# Nanobody variants against a bacterial phosphoesterase

The target is a bacterial phosphoesterase: MRLGLISDIHCNLGALEIALDQMSGRVDEILCAGDAIFQFRFSNEVVAKLREVGARMVLGNHEDIVLSRHGERVRAHPQTDPELLRWLAQQPRRIDTVIEGKRLTMFHATPEEPRCDYVYAGSARMQEFGELGADYVIYGHTHQELVQRVNGTLVVNPGSTGQPRNPGNGFRVSYAILDTQSGEVSVERFDDPTRPRQAVGGSR

The starting nanobody (VHH), numbered sequentially along its chain: QLQLVESGGGLVQAGGSLRLSCTASGSTDEMGWFRQGPGKEREFVAVIDVISGYTYYVDSVKGRFTISRDNAKNTLYLQMNSLKSEDTAVYYCAADSESDPVNIYWGKGTRVTVSS

Co-folded model of the target and the binder:
Amino acid sequence: MRLGLISDIHCNLGALEIALDQMSGRVDEILCAGDAIFQFRFSNEVVAKLREVGARMVLGNHEDIVLSRHGERVRAHPQTDPELLRWLAQQPRRIDTVIEGKRLTMFHATPEEPRCDYVYAGSARMQEFGELGADYVIYGHTHQELVQRVNGTLVVNPGSTGQPRNPGNGFRVSYAILDTQSGEVSVERFDDPTRPRQAVGGSR
Amino acid sequence: QLQLVESGGGLVQAGGSLRLSCTASGSTDEMGWFRQGPGKEREFVAVIDVISGYTYYVDSVKGRFTISRDNAKNTLYLQMNSLKSEDTAVYYCAADSESDPVNIYWGKGTRVTVSS
Repeated sequence: MRLGLISDIHCNLGALEIALDQMSGRVDEILCAGDAIFQFRFSNEVVAKLREVGARMVLGNHEDIVLSRHGERVRAHPQTDPELLRWLAQQPRRIDTVIEGKRLTMFHATPEEPRCDYVYAGSARMQEFGELGADYVIYGHTHQELVQRVNGTLVVNPGSTGQPRNPGNGFRVSYAILDTQSGEVSVERFDDPTRPRQAVGGSR
Repeated sequence: QLQLVESGGGLVQAGGSLRLSCTASGSTDEMGWFRQGPGKEREFVAVIDVISGYTYYVDSVKGRFTISRDNAKNTLYLQMNSLKSEDTAVYYCAADSESDPVNIYWGKGTRVTVSS
């Protein structure tokens, strides 16, 4: 089975649509490792798109903030679609599943508390990912692509499909395709033509 | 702990321009602007990711407002052009902290009044 892996969209419908178009006919299912929205804004359009394509997603820290007492302004905003908000609120924080005999675990940042740590290739908590008894661990949060084997587990971060933070790829948006039978992963990158990477006013 | 100090508010005629500033006392991952008009709830205006420079705006300000950041000064800006009476509000700077990304920190706000 080929899985399309996306994460950290952060309300960027334009980049999401390009990624989904590129994956069309190349994947059987879409998995989203969270942060589809911003903590400051509920994106009807991104949430509706994920629901439309039948994506399986986990909640990230931005969704957690929106669904918490801190997110009341976002939830109560007159433009926030209550059906899409309800759909988002029903998503789990972790998915454990078996796909054609392969064990896959997905979460946004870490499998256990504290759940907002950034876990990079050299991070101490990466060892926890290899101890879950999974063939594949999918996560996000860092906005940086990673494909790494940890104690027999293939750990995959597709990077950010909407808000890139990896200087090593030139701050390009990304997604990944995982073949669950072979364990092959391709990480695909593109320049987001729908958004400038720098704001006017000289910031870099 | 993280402190945000806004400035640049004032009285301006409709169609005019104003530039807001917000200085952060420490490192942030994202910074943004909210506003609260008379008798209204505080609403999102714009956000910038400090690392990538990507921006996002509420639809009502797209094409009129520009969010930007000076990394050397740790300062966030909001350039507001073609101002309308409905832009009258107290504008608040908001940020996460790099060390505590699940909390939102707020400035005291700066008042913008757009006269018709």

All structures and binding outcomes here are computed predictions, with no experiments behind them.

1. Y54A with N103D would seem to lower predicted affinity. Binder Y54 lies against target G162, Q163, P164 and R195, while binder N103 only grazes target H70. The variant cannot be placed reliably on the target. Losing the tyrosine ring is a likely cause, though the mutations are not tested separately.

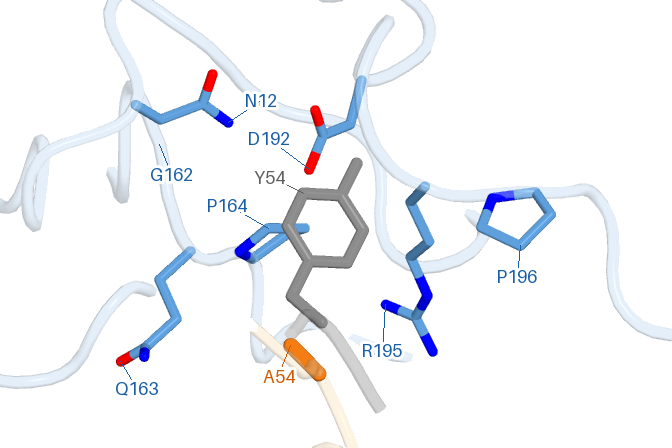
Y54A near target Q163, P164 and R195, with the old side chain gray, the new one orange and target residues blue. Only one of the repeated predictions is pictured each time, with dashes for its possible hydrogen bonds; the text goes by what most predictions agree on, which may be fewer bonds.

2. The S52T variant is compared with the starting design, and its predicted binding is worse. Binder S52 sits at the edge of contact with target Q163, P164 and F171, and threonine yields no dependable binding pose. There may be too little room for a branched side chain.

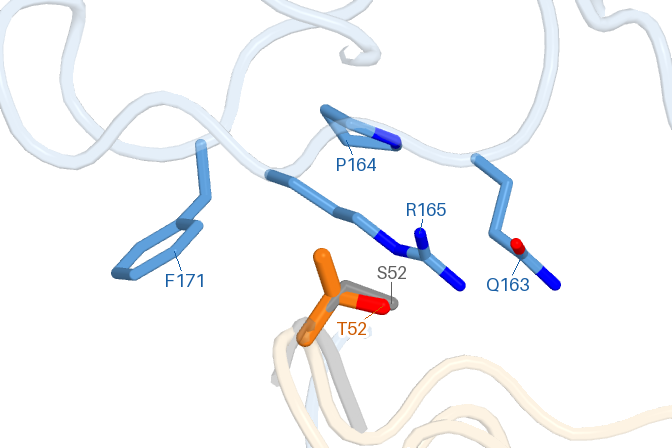
S52T laid onto the earlier pose, near target Q163, P164 and F171.

3. Predicted affinity for the Y54W variant stays about the same. The tryptophan keeps the contact with target R195, trades Q163 and P164 for N12 and F38, and hydrogen bonds to the G162 backbone. One large aromatic appears able to replace another. The mutation is not carried forward here.

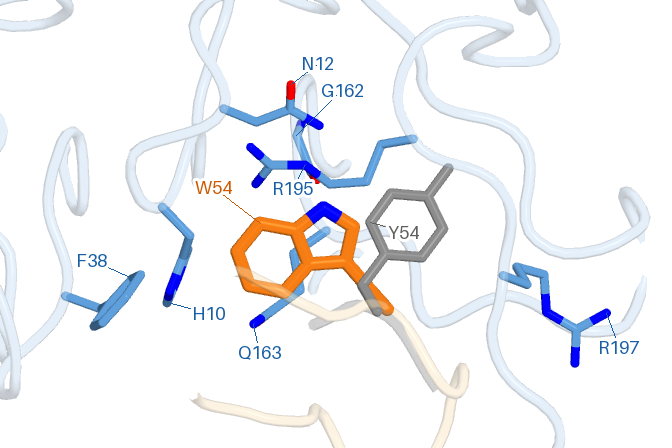
Y54W with target N12, F38, G162 and R195.

4. Y54H appears to leave modelled affinity lower. The tyrosine's packing along target G162 to P164 gives way to an uncertain pose. Histidine is smaller and more polar than tyrosine or tryptophan, so it may cover this surface less well.

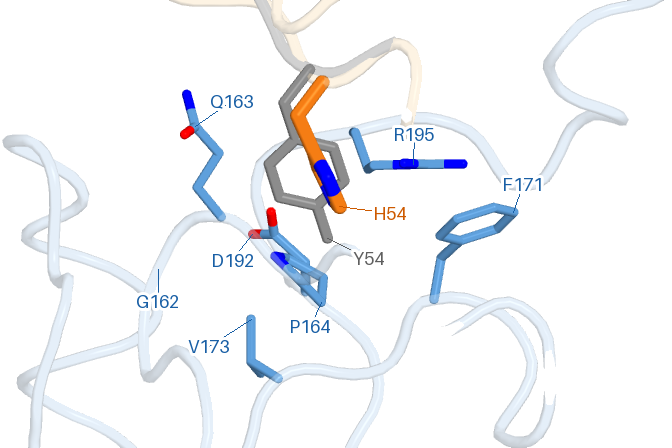
Y54H with target G162, Q163, P164 and R195.

5. Against the starting design, V102W is predicted to bind about equally well. Binder V102 only brushes target I65 and C116, whereas tryptophan reaches N61, D64, R115, C116 and H141 and hydrogen bonds to D64. The backbone of binder T55 loses its hydrogen bond to target R195, which may offset the gain. Valine stays.

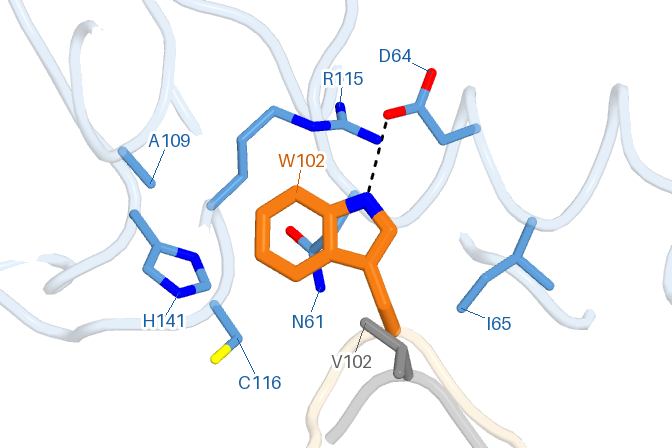
V102W with target N61, D64, R115, C116 and H141.

6. Predicted affinity for G53A is essentially unchanged. Where glycine skims target Q198 and A199, alanine rests on Q198 and forms a backbone hydrogen bond with it. Nearby contacts rearrange: binder I48 meets target Q198, for example, while binder Y54 leaves target G162 and Q163. Gains and losses seem to cancel, and glycine is kept.

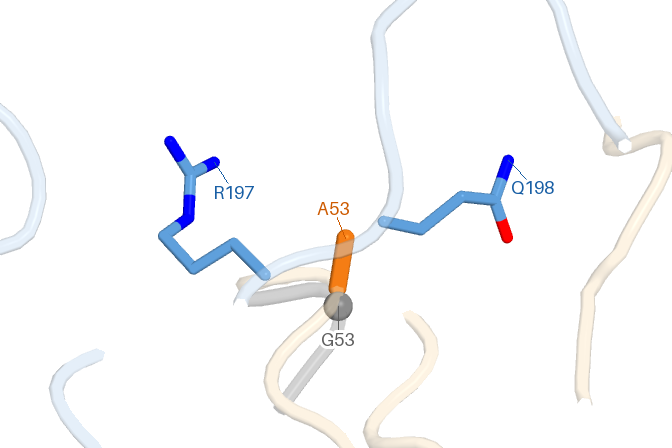
G53A with target R197 and Q198.

7. It would seem that S52Y with V102M weakens predicted binding. Both original residues touch the target only lightly, and the variant has no reliable pose. Crowding at binder position 52 would agree with the threonine result, but the methionine may also contribute.

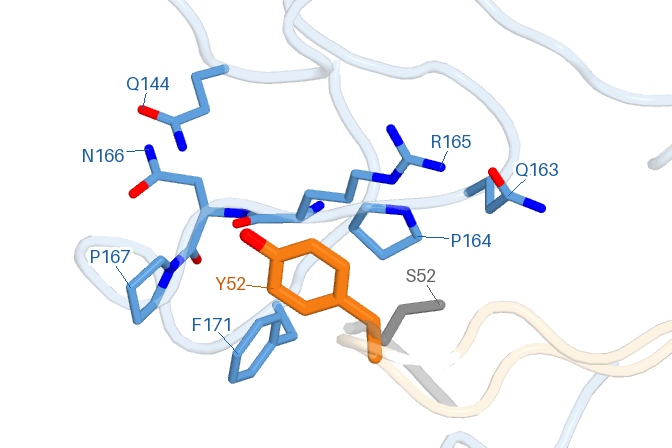
S52Y laid onto the earlier pose, near target Q163, P164, R165 and F171.

8. The variant combining Y54E and Y56A is judged worse in predicted binding. It removes the ring at binder position 54 along with binder Y56, which hydrogen bonds to target R41 and lies against R41 and R195. No trustworthy pose emerges, plausibly because so much aromatic surface is gone.

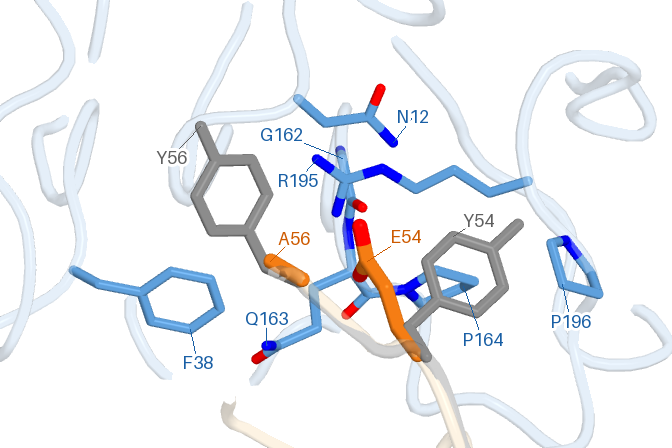
Y54E and Y56A laid onto the earlier pose, near target Q163, P164 and R195.

9. Predicted affinity for E30Y with Y54W goes up sharply. Like the glutamate, binder Y30 contacts target F38 and hydrogen bonds to Q163, but it adds packing against Q39, H62 and Q163 and a hydrogen bond to R165. The pose shifts, with binder W54 on target Q163 and R195 and the backbone of binder I104 bonding to target H70. Since Y54W alone is neutral, E30Y probably supplies most of the gain. Both mutations enter the best design so far.

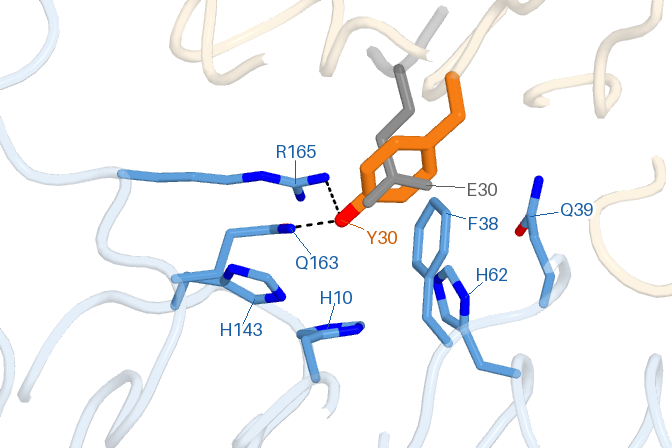
E30Y with target F38, Q39, H62, Q163 and R165.

10. V47E appears to raise modelled affinity further. Binder V47 rests on target F38 and F40. Glutamate stays against F38 and forms a salt bridge with target R41, suggesting that its carbon stem suits the aromatic patch while its charge suits the arginine. The pose shifts again, bringing binder F44 against target R41. The mutation is kept.

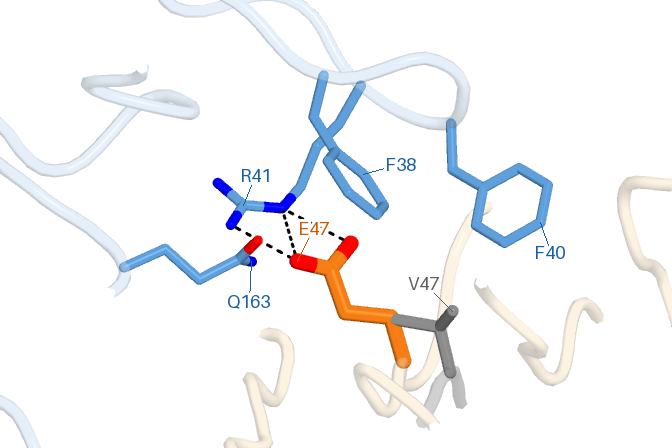
V47E with target F38, F40 and R41.

11. P101L is compared with the best design so far, and its predicted binding is better. Proline contacts target C116. Leucine keeps that contact, extends to target Y118 and makes a backbone hydrogen bond to target N61. Longer hydrophobic reach and a less constrained backbone may both help, and L101 is carried forward.

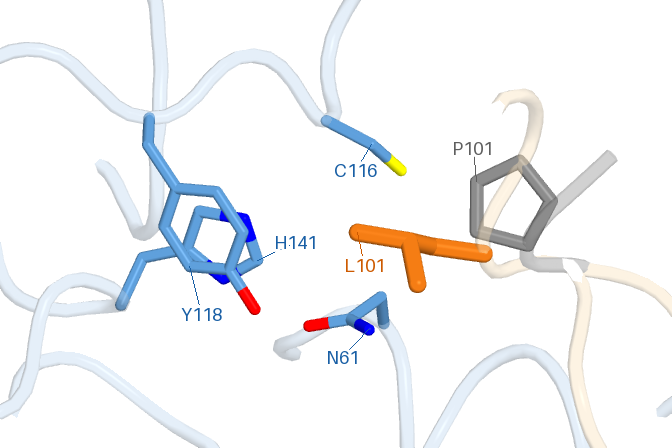
P101L with target N61, C116 and Y118.

12. Predicted affinity for A94W drops steeply. Binder A94 sits against target F40, and tryptophan touches F38 as well. However, packing is lost between binder Y30 and target Q39, binder F34 and target R73, and binder E47 and target R41. The bulky ring probably disrupts a close fit.

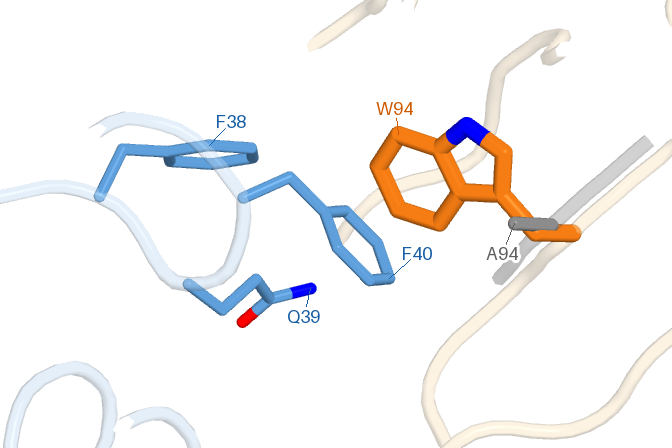
A94W with target F38, Q39 and F40.

13. S52R with A95L would seem to leave computed affinity far lower. In the best design so far, binder S52 lies against target R165 and binder A95 just reaches target F40. The variant cannot be positioned with confidence. Arginine may bring both crowding and charge repulsion beside R165, although the leucine's share is unknown.

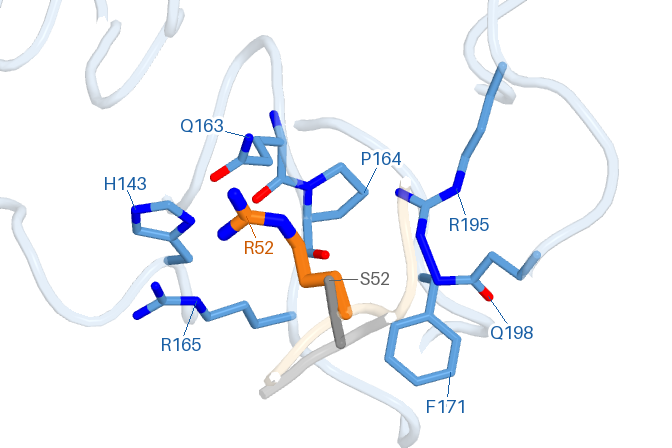
S52R laid onto the earlier pose, near target Q163, R165 and F171.

14. Y56E is predicted to bind on a par with the best design so far. Glutamate preserves the tyrosine's contact with target R41 and adds a salt bridge to target R195, which also regains its hydrogen bond to the binder T55 backbone. The contacts do not explain the lack of benefit. Y56 stays.

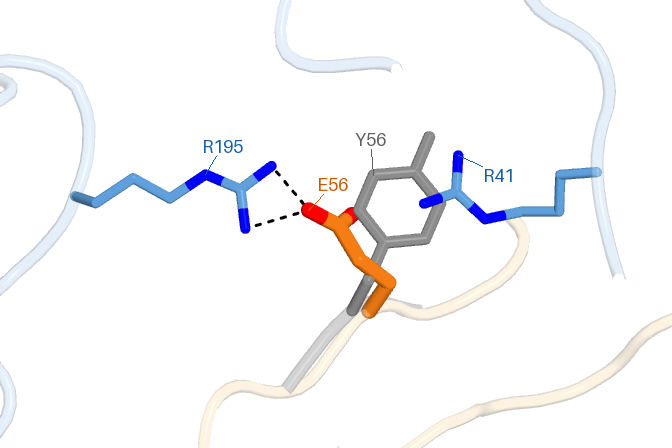
Y56E with target R41 and R195.

15. Predicted affinity for Y30H with E47D holds roughly level. Binder H30 still meets target F38, Q39, H62 and R165, with a hydrogen bond to H62 in place of that to Q163. Binder D47 keeps the salt bridge to target R41, while binder L101 loses its bond to target N61. The smaller residues seem to do similar work, and neither is adopted.

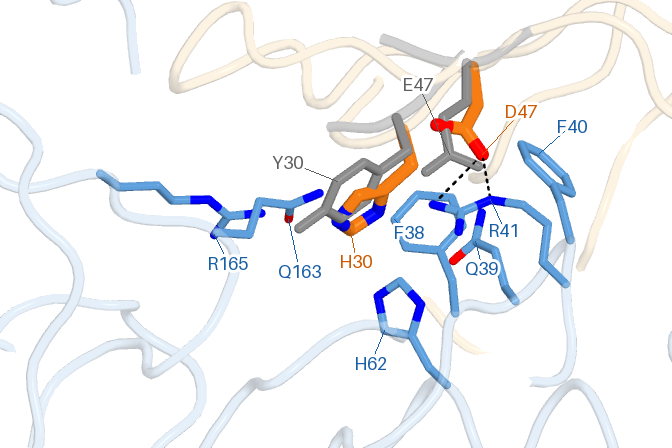
Y30H and E47D with target F38, R41, H62 and R165.

16. Y56F appears to leave modelled affinity where it was. Phenylalanine lies against target R41 as tyrosine does, suggesting that the hydroxyl matters little in this pose. Tyrosine is retained.

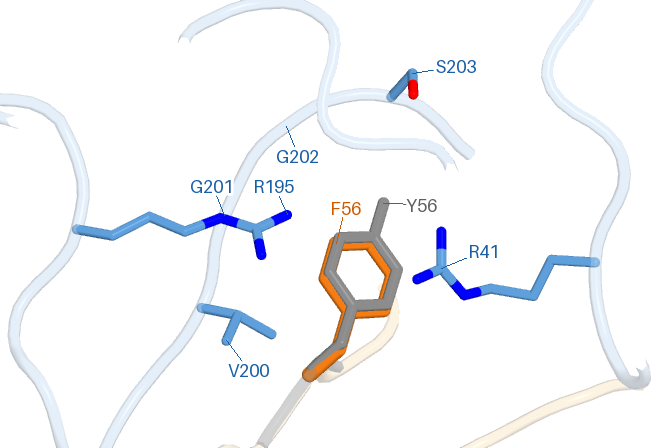
Y56F with target R41 and R195.

17. E47V with I104L is judged worse in predicted binding than the best design so far. Binder L104 reproduces the isoleucine's contacts with target Q39, F40, I65 and H70. Binder V47 gives up the salt bridge to target R41, the pose shifts, and binder F44 also leaves R41. Given the earlier gain from V47E, its reversal is the likelier cause.

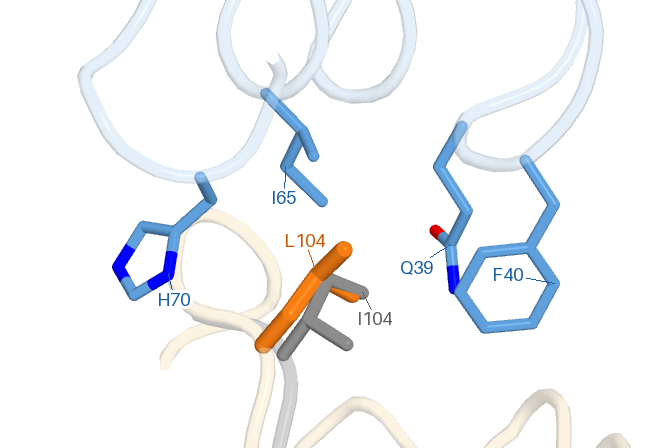
I104L with target Q39, F40, I65 and H70.

18. Predicted affinity for Y56Q goes down. Glutamine hardly reaches target R41, whereas tyrosine, phenylalanine and glutamate all sit against it. Holding that arginine may take either an aromatic ring or a negative charge.

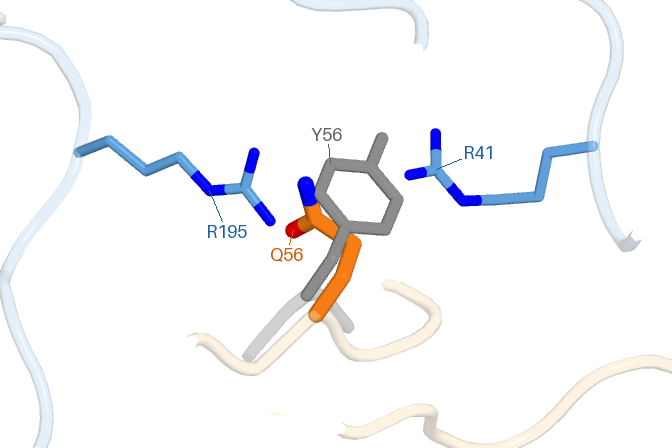
Y56Q with target R41 and R195.

The best design overall is variant 11, which carries E30Y, V47E, Y54W and P101L. Its interface is modelled with confidence, and it is predicted to bind far better than the start.

Its sequence: QLQLVESGGGLVQAGGSLRLSCTASGSTDYMGWFRQGPGKEREFVAEIDVISGWTYYVDSVKGRFTISRDNAKNTLYLQMNSLKSEDTAVYYCAADSESDLVNIYWGKGTRVTVSS

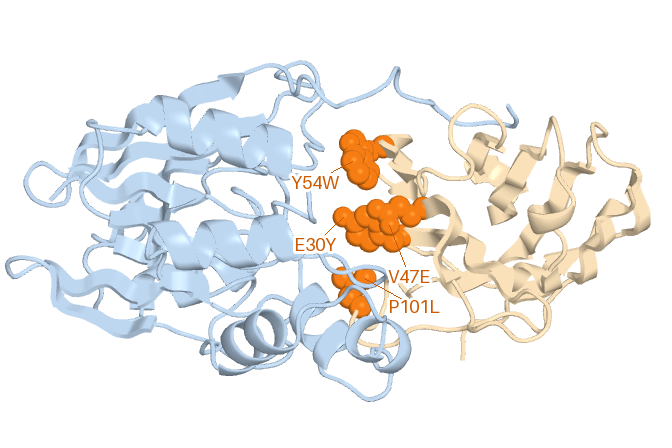
The final complex, with the target pale blue, the binder pale orange and the side chains that differ from the start as orange spheres.

The predictions favor a binder that covers target F38 and F40 and engages target R41 and R165. Binder position 30 suits a ring that can hydrogen bond, such as tyrosine, and position 47 an acid that pairs with target R41. Leucine at binder position 101 reaches target C116 and Y118. Binder position 54 prefers a large aromatic, while 56 accepts tyrosine, phenylalanine or glutamate. In the final model, binder F34, F44 and I104 surround target F40 with hydrophobic surface, and binder D49 pairs with target R165, though none of these is varied alone.

The predictions argue against bulk at binder position 94 and probably against anything larger than serine at 52. They also disfavor smaller residues at 54, glutamine at 56 and loss of the acid at 47. Extra contacts alone, as with V102W or Y56E, do not ensure better predicted binding.